Student: The starting design is a nanobody against a cupin domain protein from Gimesia.

Target: MTDEPEPLKDASHLYEVERTEYHAQRPGFRIIELQISPTQNVPWHFHSQIQDTFYVIEGVLKIYLQDPQEEITLNAGETYSVQPRRPHLVTNAATSSTTFLVLQGIGEYDFVPLNEEAH

Nanobody: QVQLVESGGGVVQAGGSLRLSCAASGSGVRIIAMAWYRQAPGNVRRLVAAIKPFFDEANYEDSVRGRFTISRDNAENTVSLQMNSLKPEDTAIYYCNVNVTFPDFGRSYDSWGQGTQVTVSS

Computed backbone of the complex, before any changes:
């Protein structure tokens, strides 16, 4: 038996955001819009099968990644894709709310939370 | 759950100073981001200052930059806002906001204070 957390099918209870809207939710594919405050974040996690593609609508998104370590800053209109099983932390680098899309697929969604540990 | 206790508000003359304090309590929680917001009469609540997650960097609204300083005391789970050179337009209700996590997973939650009045008279 490992000490790793179980993959979750629904992560909505793990973090708070200002607003969530689903633009698509189909077998193997999701488009979700998130709005986060300057202090909110999507905690460290990875997805087992799906790729995340971020598209910033308004504000500034900062994504911290591992394997390898990387920091990505996205302004409105910019995108970045995170491959399956790559740990990432999603934060707001603006002084106001940041709104962004997460395009998730192709594959079965899960959310594997990670301990808060730098690197 | 996290409880927030705000203090330090009050009435002050223009040009004066105040220090707001926000103490967070809760077993096993870790504060990963902290902020002060304010809401003037007839306006929406707006960010004043924040300490962002991960790199502990402070960000400020343009109108307070150079006059206000946000700081944290990890040993006391406390965030403070030192407000210098106060102006009548700084009059507002000030709210503490924290984002917290638990040690075993990367969960995060928001918590808000009740608000404390700051009044700057001419």
């Amino acid at each position: 038996m490992t000490d790793e957390p179980e993959p979750l099918k629904d992560a909505s209870h793990l973090y708070e955001v200002e607003r969530t809207e689903y633009h698509a939710q189909r077998p193997g594919f999701r488009i979700i819009e998130l709005q986060i405050s300057p202090t909110q974040n999507v905690p460290w996690h990875f997805h087992s099968q799906i790729q995340d593609t971020f598209y910033v609508i308004e504000g500034v998104l900062k994504i911290y990644l591992q394997d390898p370590q990387e920091e990505i800053t996205l302004n409105a209109g910019e995108t970045y894709s995170v491959q399956p099983r790559r740990p990432h932390l999603v934060t707001n680098a603006a002084t106001s709310s940041t709104t962004f899309l997460v395009l998730q697929g192709i594959g079965e969604y899960d959310f594997v939370p990670l301990n808060e540990e730098a690197h | 759950q996290v409880q927030l206790v705000e203090s330090g508000g009050g009435v002050v003359q223009a040009g004066g100073s105040l220090r707001l304090s926000c103490a967070a309590s809760g077993s096993g929680v870790r504060i990963i981001a902290m902020a002060w917001y304010r809401q003037a009469p007839g306006n929406v609540r707006r960010l004043v200052a924040a300490i962002k997650p991960f790199f502990d960097e402070a960000n400020y609204e343009d109108s307070v930059r150079g006059r206000f300083t946000i700081s944290r005391d990890n040993a006391e789970n406390t965030v403070s806002l030192q407000m210098n050179s106060l102006k009548p337009e700084d009059t507002a209700i000030y709210y503490c906001n924290v984002n917290v996590t638990f040690p075993d997973f990367g969960r995060s939650y928001d918590s808000w204070g009740q608000g404390t009045q700051v009044t700057v008279s001419s």

How does it sit?

Tutor: These structures and binding effects are model predictions, so experiments might show something different. Numbering is sequential along each chain, not an antibody scheme.

The binder's Ala33 in CDR1 and Asn97 and Asn99 in CDR3 gather around target loop residue Thr39. In CDR2, Lys52 hydrogen-bonds to target backbone, while Phe54 and Phe55 rest against target Tyr64. CDR3 also runs alongside target Leu14 and Glu16, and framework Leu47 meets target Pro38 and Thr95.

Student: What does K52F do in CDR2?

Tutor: It is predicted to diminish binding greatly. Lys52 donates hydrogen bonds to the backbone of target Asn92 and Ala94, which a phenyl ring cannot do. That may be why this candidate has no reliable placement. The parent, our best design so far, stays unchanged.

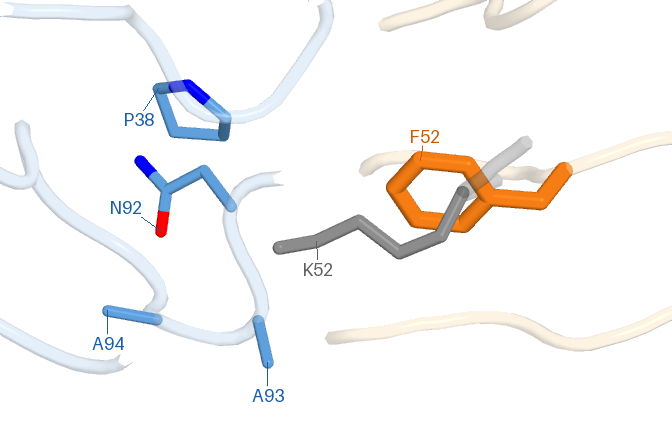
K52F laid onto the parent's pose, with the old side chain gray, the new one orange and target Pro38, Asn92, Ala93 and Ala94 blue. Only one of the repeated predictions is pictured each time, with dashes for its possible hydrogen bonds; the text follows the consensus of the predictions, so the two can differ.

Student: And F105L, in CDR3?

Tutor: Predicted binding hardly moves. Phe105 only grazes target Pro113, Leu114 and Asn115, so little seems lost when the smaller leucine finds no lasting contact. Candidates that merely tie are not kept.

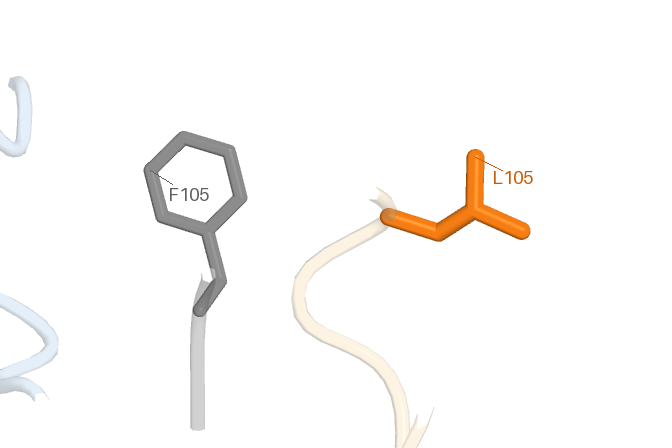
F105L, with the parent laid onto the candidate's pose.

Student: What about F105W?

Tutor: This is also predicted to leave binding unchanged. Tryptophan's larger ring settles against those same target residues and Pro5, yet the fuller contact brings no evident benefit.

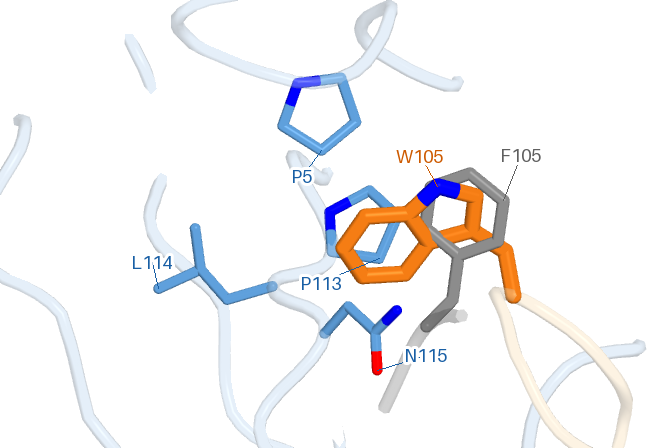
F105W beside target Pro5, Pro113, Leu114 and Asn115.

Student: How does A33P fare in CDR1?

Tutor: Binding is predicted to diminish sharply. Alanine fits against target Thr39, whereas the proline candidate cannot be placed confidently. Proline restricts the backbone and removes its amide hydrogen, which may distort this stretch.

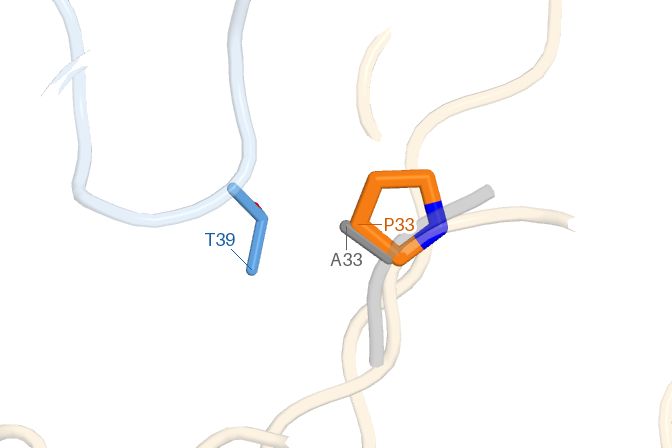
A33P laid onto the parent's pose, near target Thr39.

Student: And A33G?

Tutor: It is predicted to diminish binding, though less than proline, and its placement is also uncertain. Glycine removes the methyl group facing target Thr39 and loosens the backbone. Together, these substitutions suggest that alanine's size and backbone shape suit the spot.

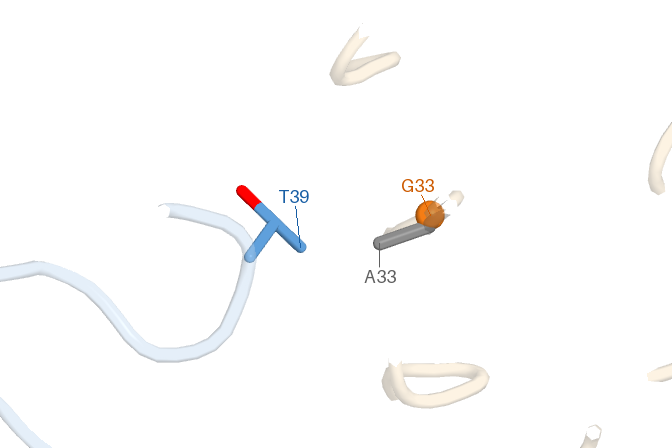
A33G beside target Thr39.

Student: What happens with T101I in CDR3?

Tutor: No real change in binding is predicted. Threonine has no consistent partner, and isoleucine just brushes target Pro43. Meanwhile, contact with target Leu89 passes from binder Phe54 to Phe55.

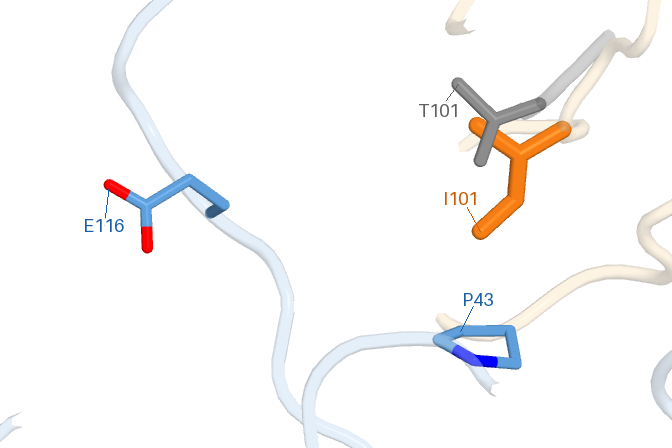
T101I with target Pro43 and Glu116.

Student: And R107W, further along that loop?

Tutor: Predicted binding stays level. Tryptophan lies against target Leu14, which arginine only skims, but that hydrophobic contact earns it no advantage.

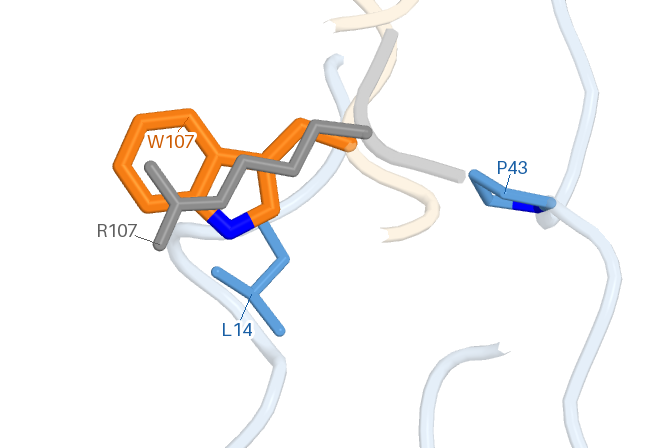
R107W with target Leu14 and Pro43.

Student: What does F54R do in CDR2?

Tutor: It is predicted to boost binding, and this candidate becomes the parent. Phe54 lies against target Trp44, Tyr64, Leu89 and Ala118. Arginine instead reaches target Glu116 and hydrogen-bonds to its backbone, while binder Phe55 takes over Leu89. A long, positive side chain plausibly suits the target's acidic tail, with the neighbouring ring still covering the hydrophobic patch.

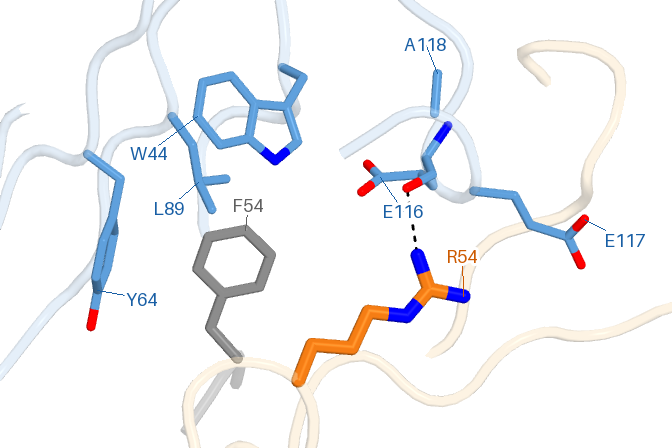
F54R among target Trp44, Tyr64, Leu89, Glu116, Glu117 and Ala118.

Student: How about N99R in CDR3?

Tutor: This substitution is predicted to diminish binding severely. Asn99 nestles against target Thr39, and with arginine no dependable arrangement emerges. The site may lack room for so long a side chain.

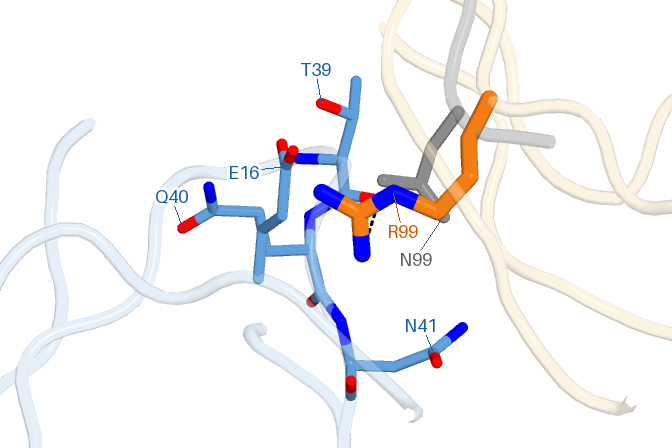
N99R with target Glu16, Thr39, Gln40 and Asn41.

Student: And D110T, near the end of CDR3?

Tutor: A boost in binding is predicted, so it joins F54R in the parent. Asp110 hydrogen-bonds to target Gln40 but holds a negative charge near target Glu16. Threonine gives up that bond while still touching Gln40, keeps its backbone bond to Glu16, and adds a side-chain bond there. Replacing repulsion with a hydrogen bond probably helps. Elsewhere, binder Arg54 gains contact with target His119, and binder Asn59 bonds to the backbone of target Ala94.

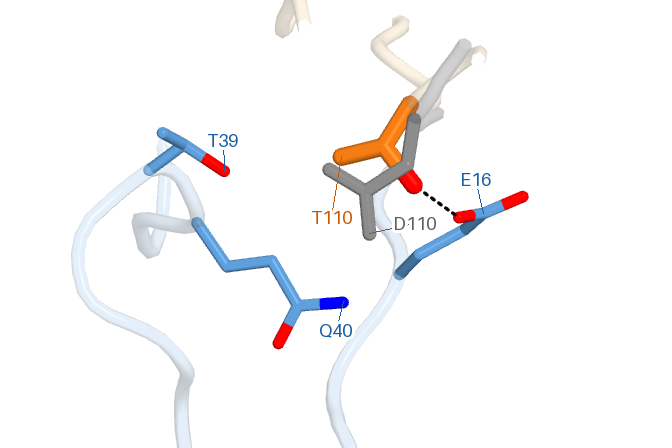
D110T with target Glu16, Thr39 and Gln40.

Student: What comes of N99D?

Tutor: Predicted binding is greatly diminished, with no trustworthy pose. In this parent, Asn99 both touches target Thr39 and hydrogen-bonds to its backbone. Aspartate is similar in size, so the likely trouble is its charge or the missing amide donor.

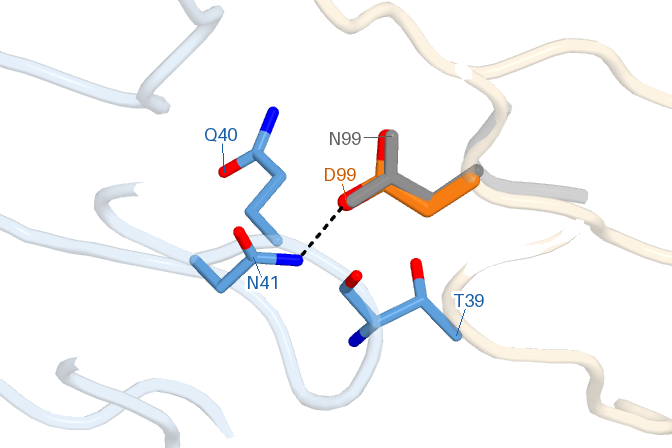
N99D with target Thr39, Gln40 and Asn41.

Student: And F105T?

Tutor: Binding is predicted to hold steady. Phe105 now rests on target Pro5, Pro113, Leu114 and Asn115, and threonine loses that contact. Binder Thr101 also leaves target Glu116. New hydrogen bonds from binder Arg107 and Ser108 to the backbone of target His13 and Leu14 may compensate.

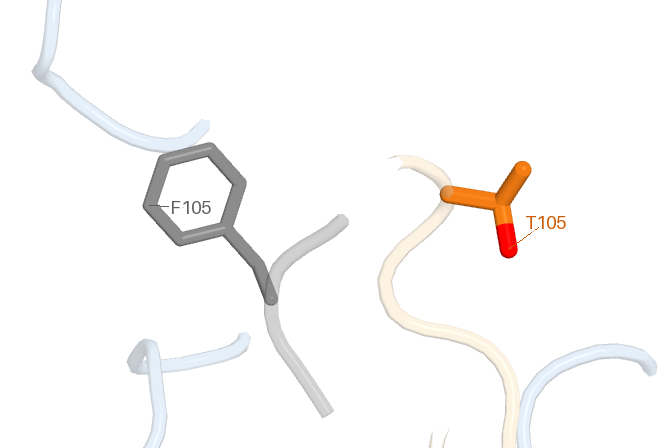
F105T, with the parent laid onto the candidate's pose.

Student: What does E57D do in CDR2?

Tutor: It makes little predicted difference to binding. The shorter acid keeps the salt bridge to target Lys62 and the hydrogen bond to target Tyr64, and no longer lies near target Glu71's like charge. Neighbouring contacts shift, including the loss of binder Lys52's bond to target Pro38, with no net gain.

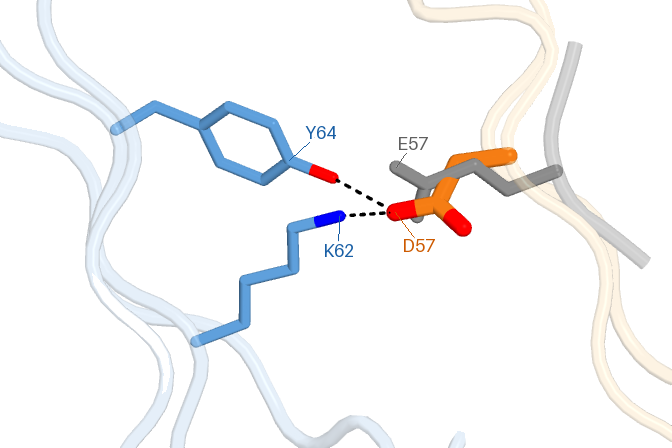
E57D with target Lys62 and Tyr64.

Student: And F55M, in the same loop?

Tutor: The prediction is for much the same binding. Methionine covers target Tyr64 and Leu89 as phenylalanine does, suggesting that hydrophobic bulk matters here more than an aromatic ring.

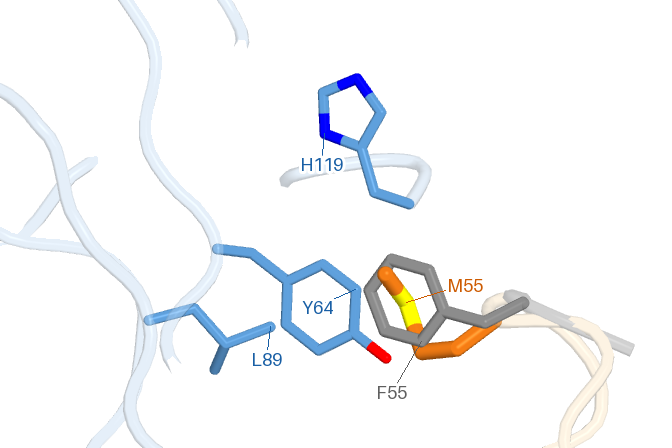
F55M with target Tyr64, Leu89 and His119.

Student: How does N99T fare?

Tutor: It is predicted to diminish binding. Threonine keeps the hydrogen bond to target Thr39's backbone but loses the close fit against that residue. Binder Arg54 also loses a salt bridge to target Glu116 and contact with His119, and binder Phe55 leaves target Leu89. The bond alone seems insufficient without asparagine's shape.

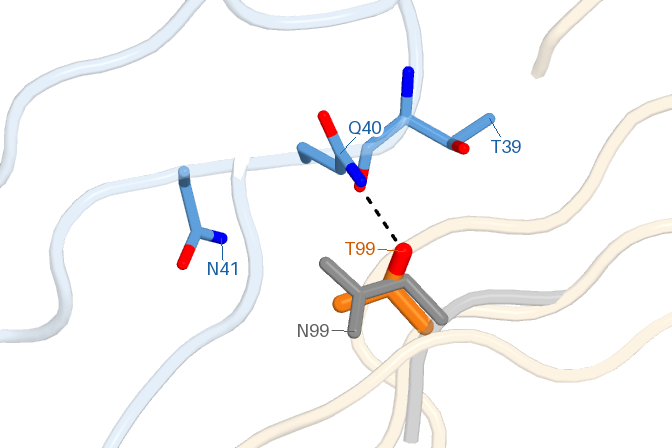
N99T with target Thr39, Gln40 and Asn41.

Student: What about A35P in CDR1?

Tutor: Proline here is predicted to diminish binding steeply, leaving the pose unresolved. Ala35 scarcely reaches target Thr39, so contacts explain little. Proline may instead disturb the nanobody's own fold.

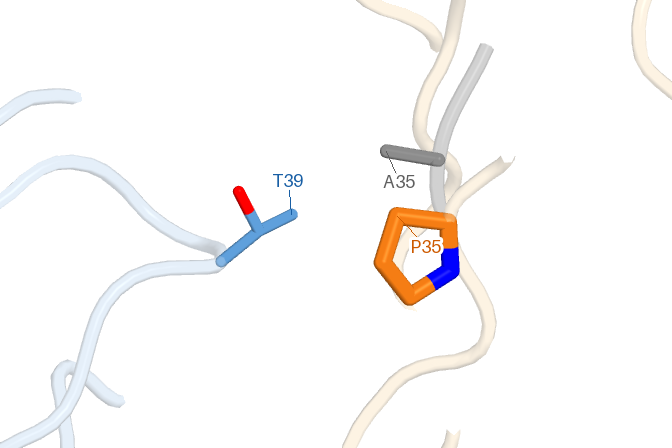
A35P near target Thr39.

Student: And T101R?

Tutor: It is predicted to boost binding and is carried forward. In this parent, Thr101 simply leans on target Glu116. Arginine adds a salt bridge to it, lies against target Pro43 and hydrogen-bonds to target Leu114's backbone. Binder Arg107 also gains a bond to target His13's backbone. Reach and positive charge probably supply what isoleucine did not, though that candidate has a different parent.

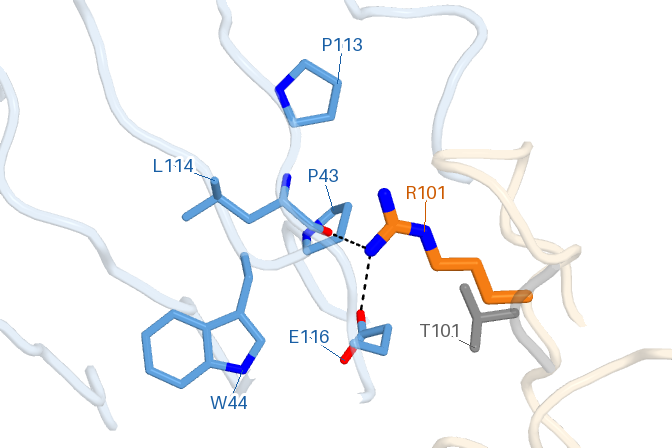
T101R among target Pro43, Trp44, Pro113, Leu114 and Glu116.

Student: Which design comes out best overall?

Tutor: The one combining F54R, D110T and T101R, which together are predicted to boost binding greatly over the start, with a confidently modelled interface.

Its sequence: QVQLVESGGGVVQAGGSLRLSCAASGSGVRIIAMAWYRQAPGNVRRLVAAIKPRFDEANYEDSVRGRFTISRDNAENTVSLQMNSLKPEDTAIYYCNVNVRFPDFGRSYTSWGQGTQVTVSS

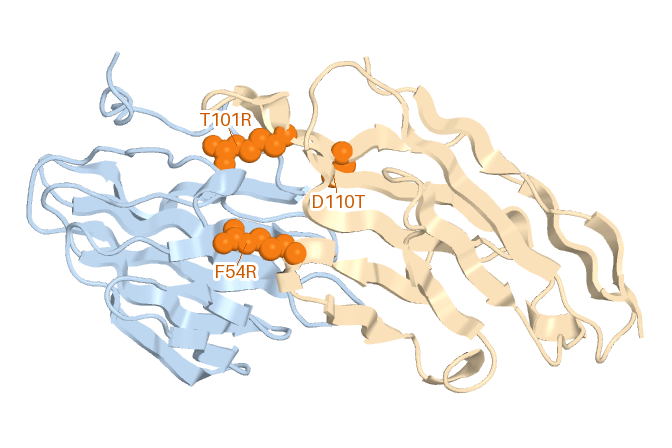
The final complex, with the target pale blue, the binder pale orange and the side chains from F54R, D110T and T101R as orange spheres.

Student: So what does this target want from a binder?

Tutor: The predictions favor a close fit around target Thr39, with small Ala33 and the neutral amides Asn97 and Asn99, plus Lys52 donating hydrogen bonds to nearby target backbone. They favor arginines at binder positions 54 and 101, facing the acidic tail around target Glu116, and a neutral hydroxyl at 110 beside target Glu16. A hydrophobic side chain at binder position 55 suits target Tyr64 and Leu89, and either acid at 57 pairs with target Lys62.

Extra aromatic bulk at binder positions 105 and 107 brings no predicted gain. The predictions argue against proline at 33 or 35, glycine at 33, phenylalanine at 52, a negative charge at 110, and every replacement tried for Asn99.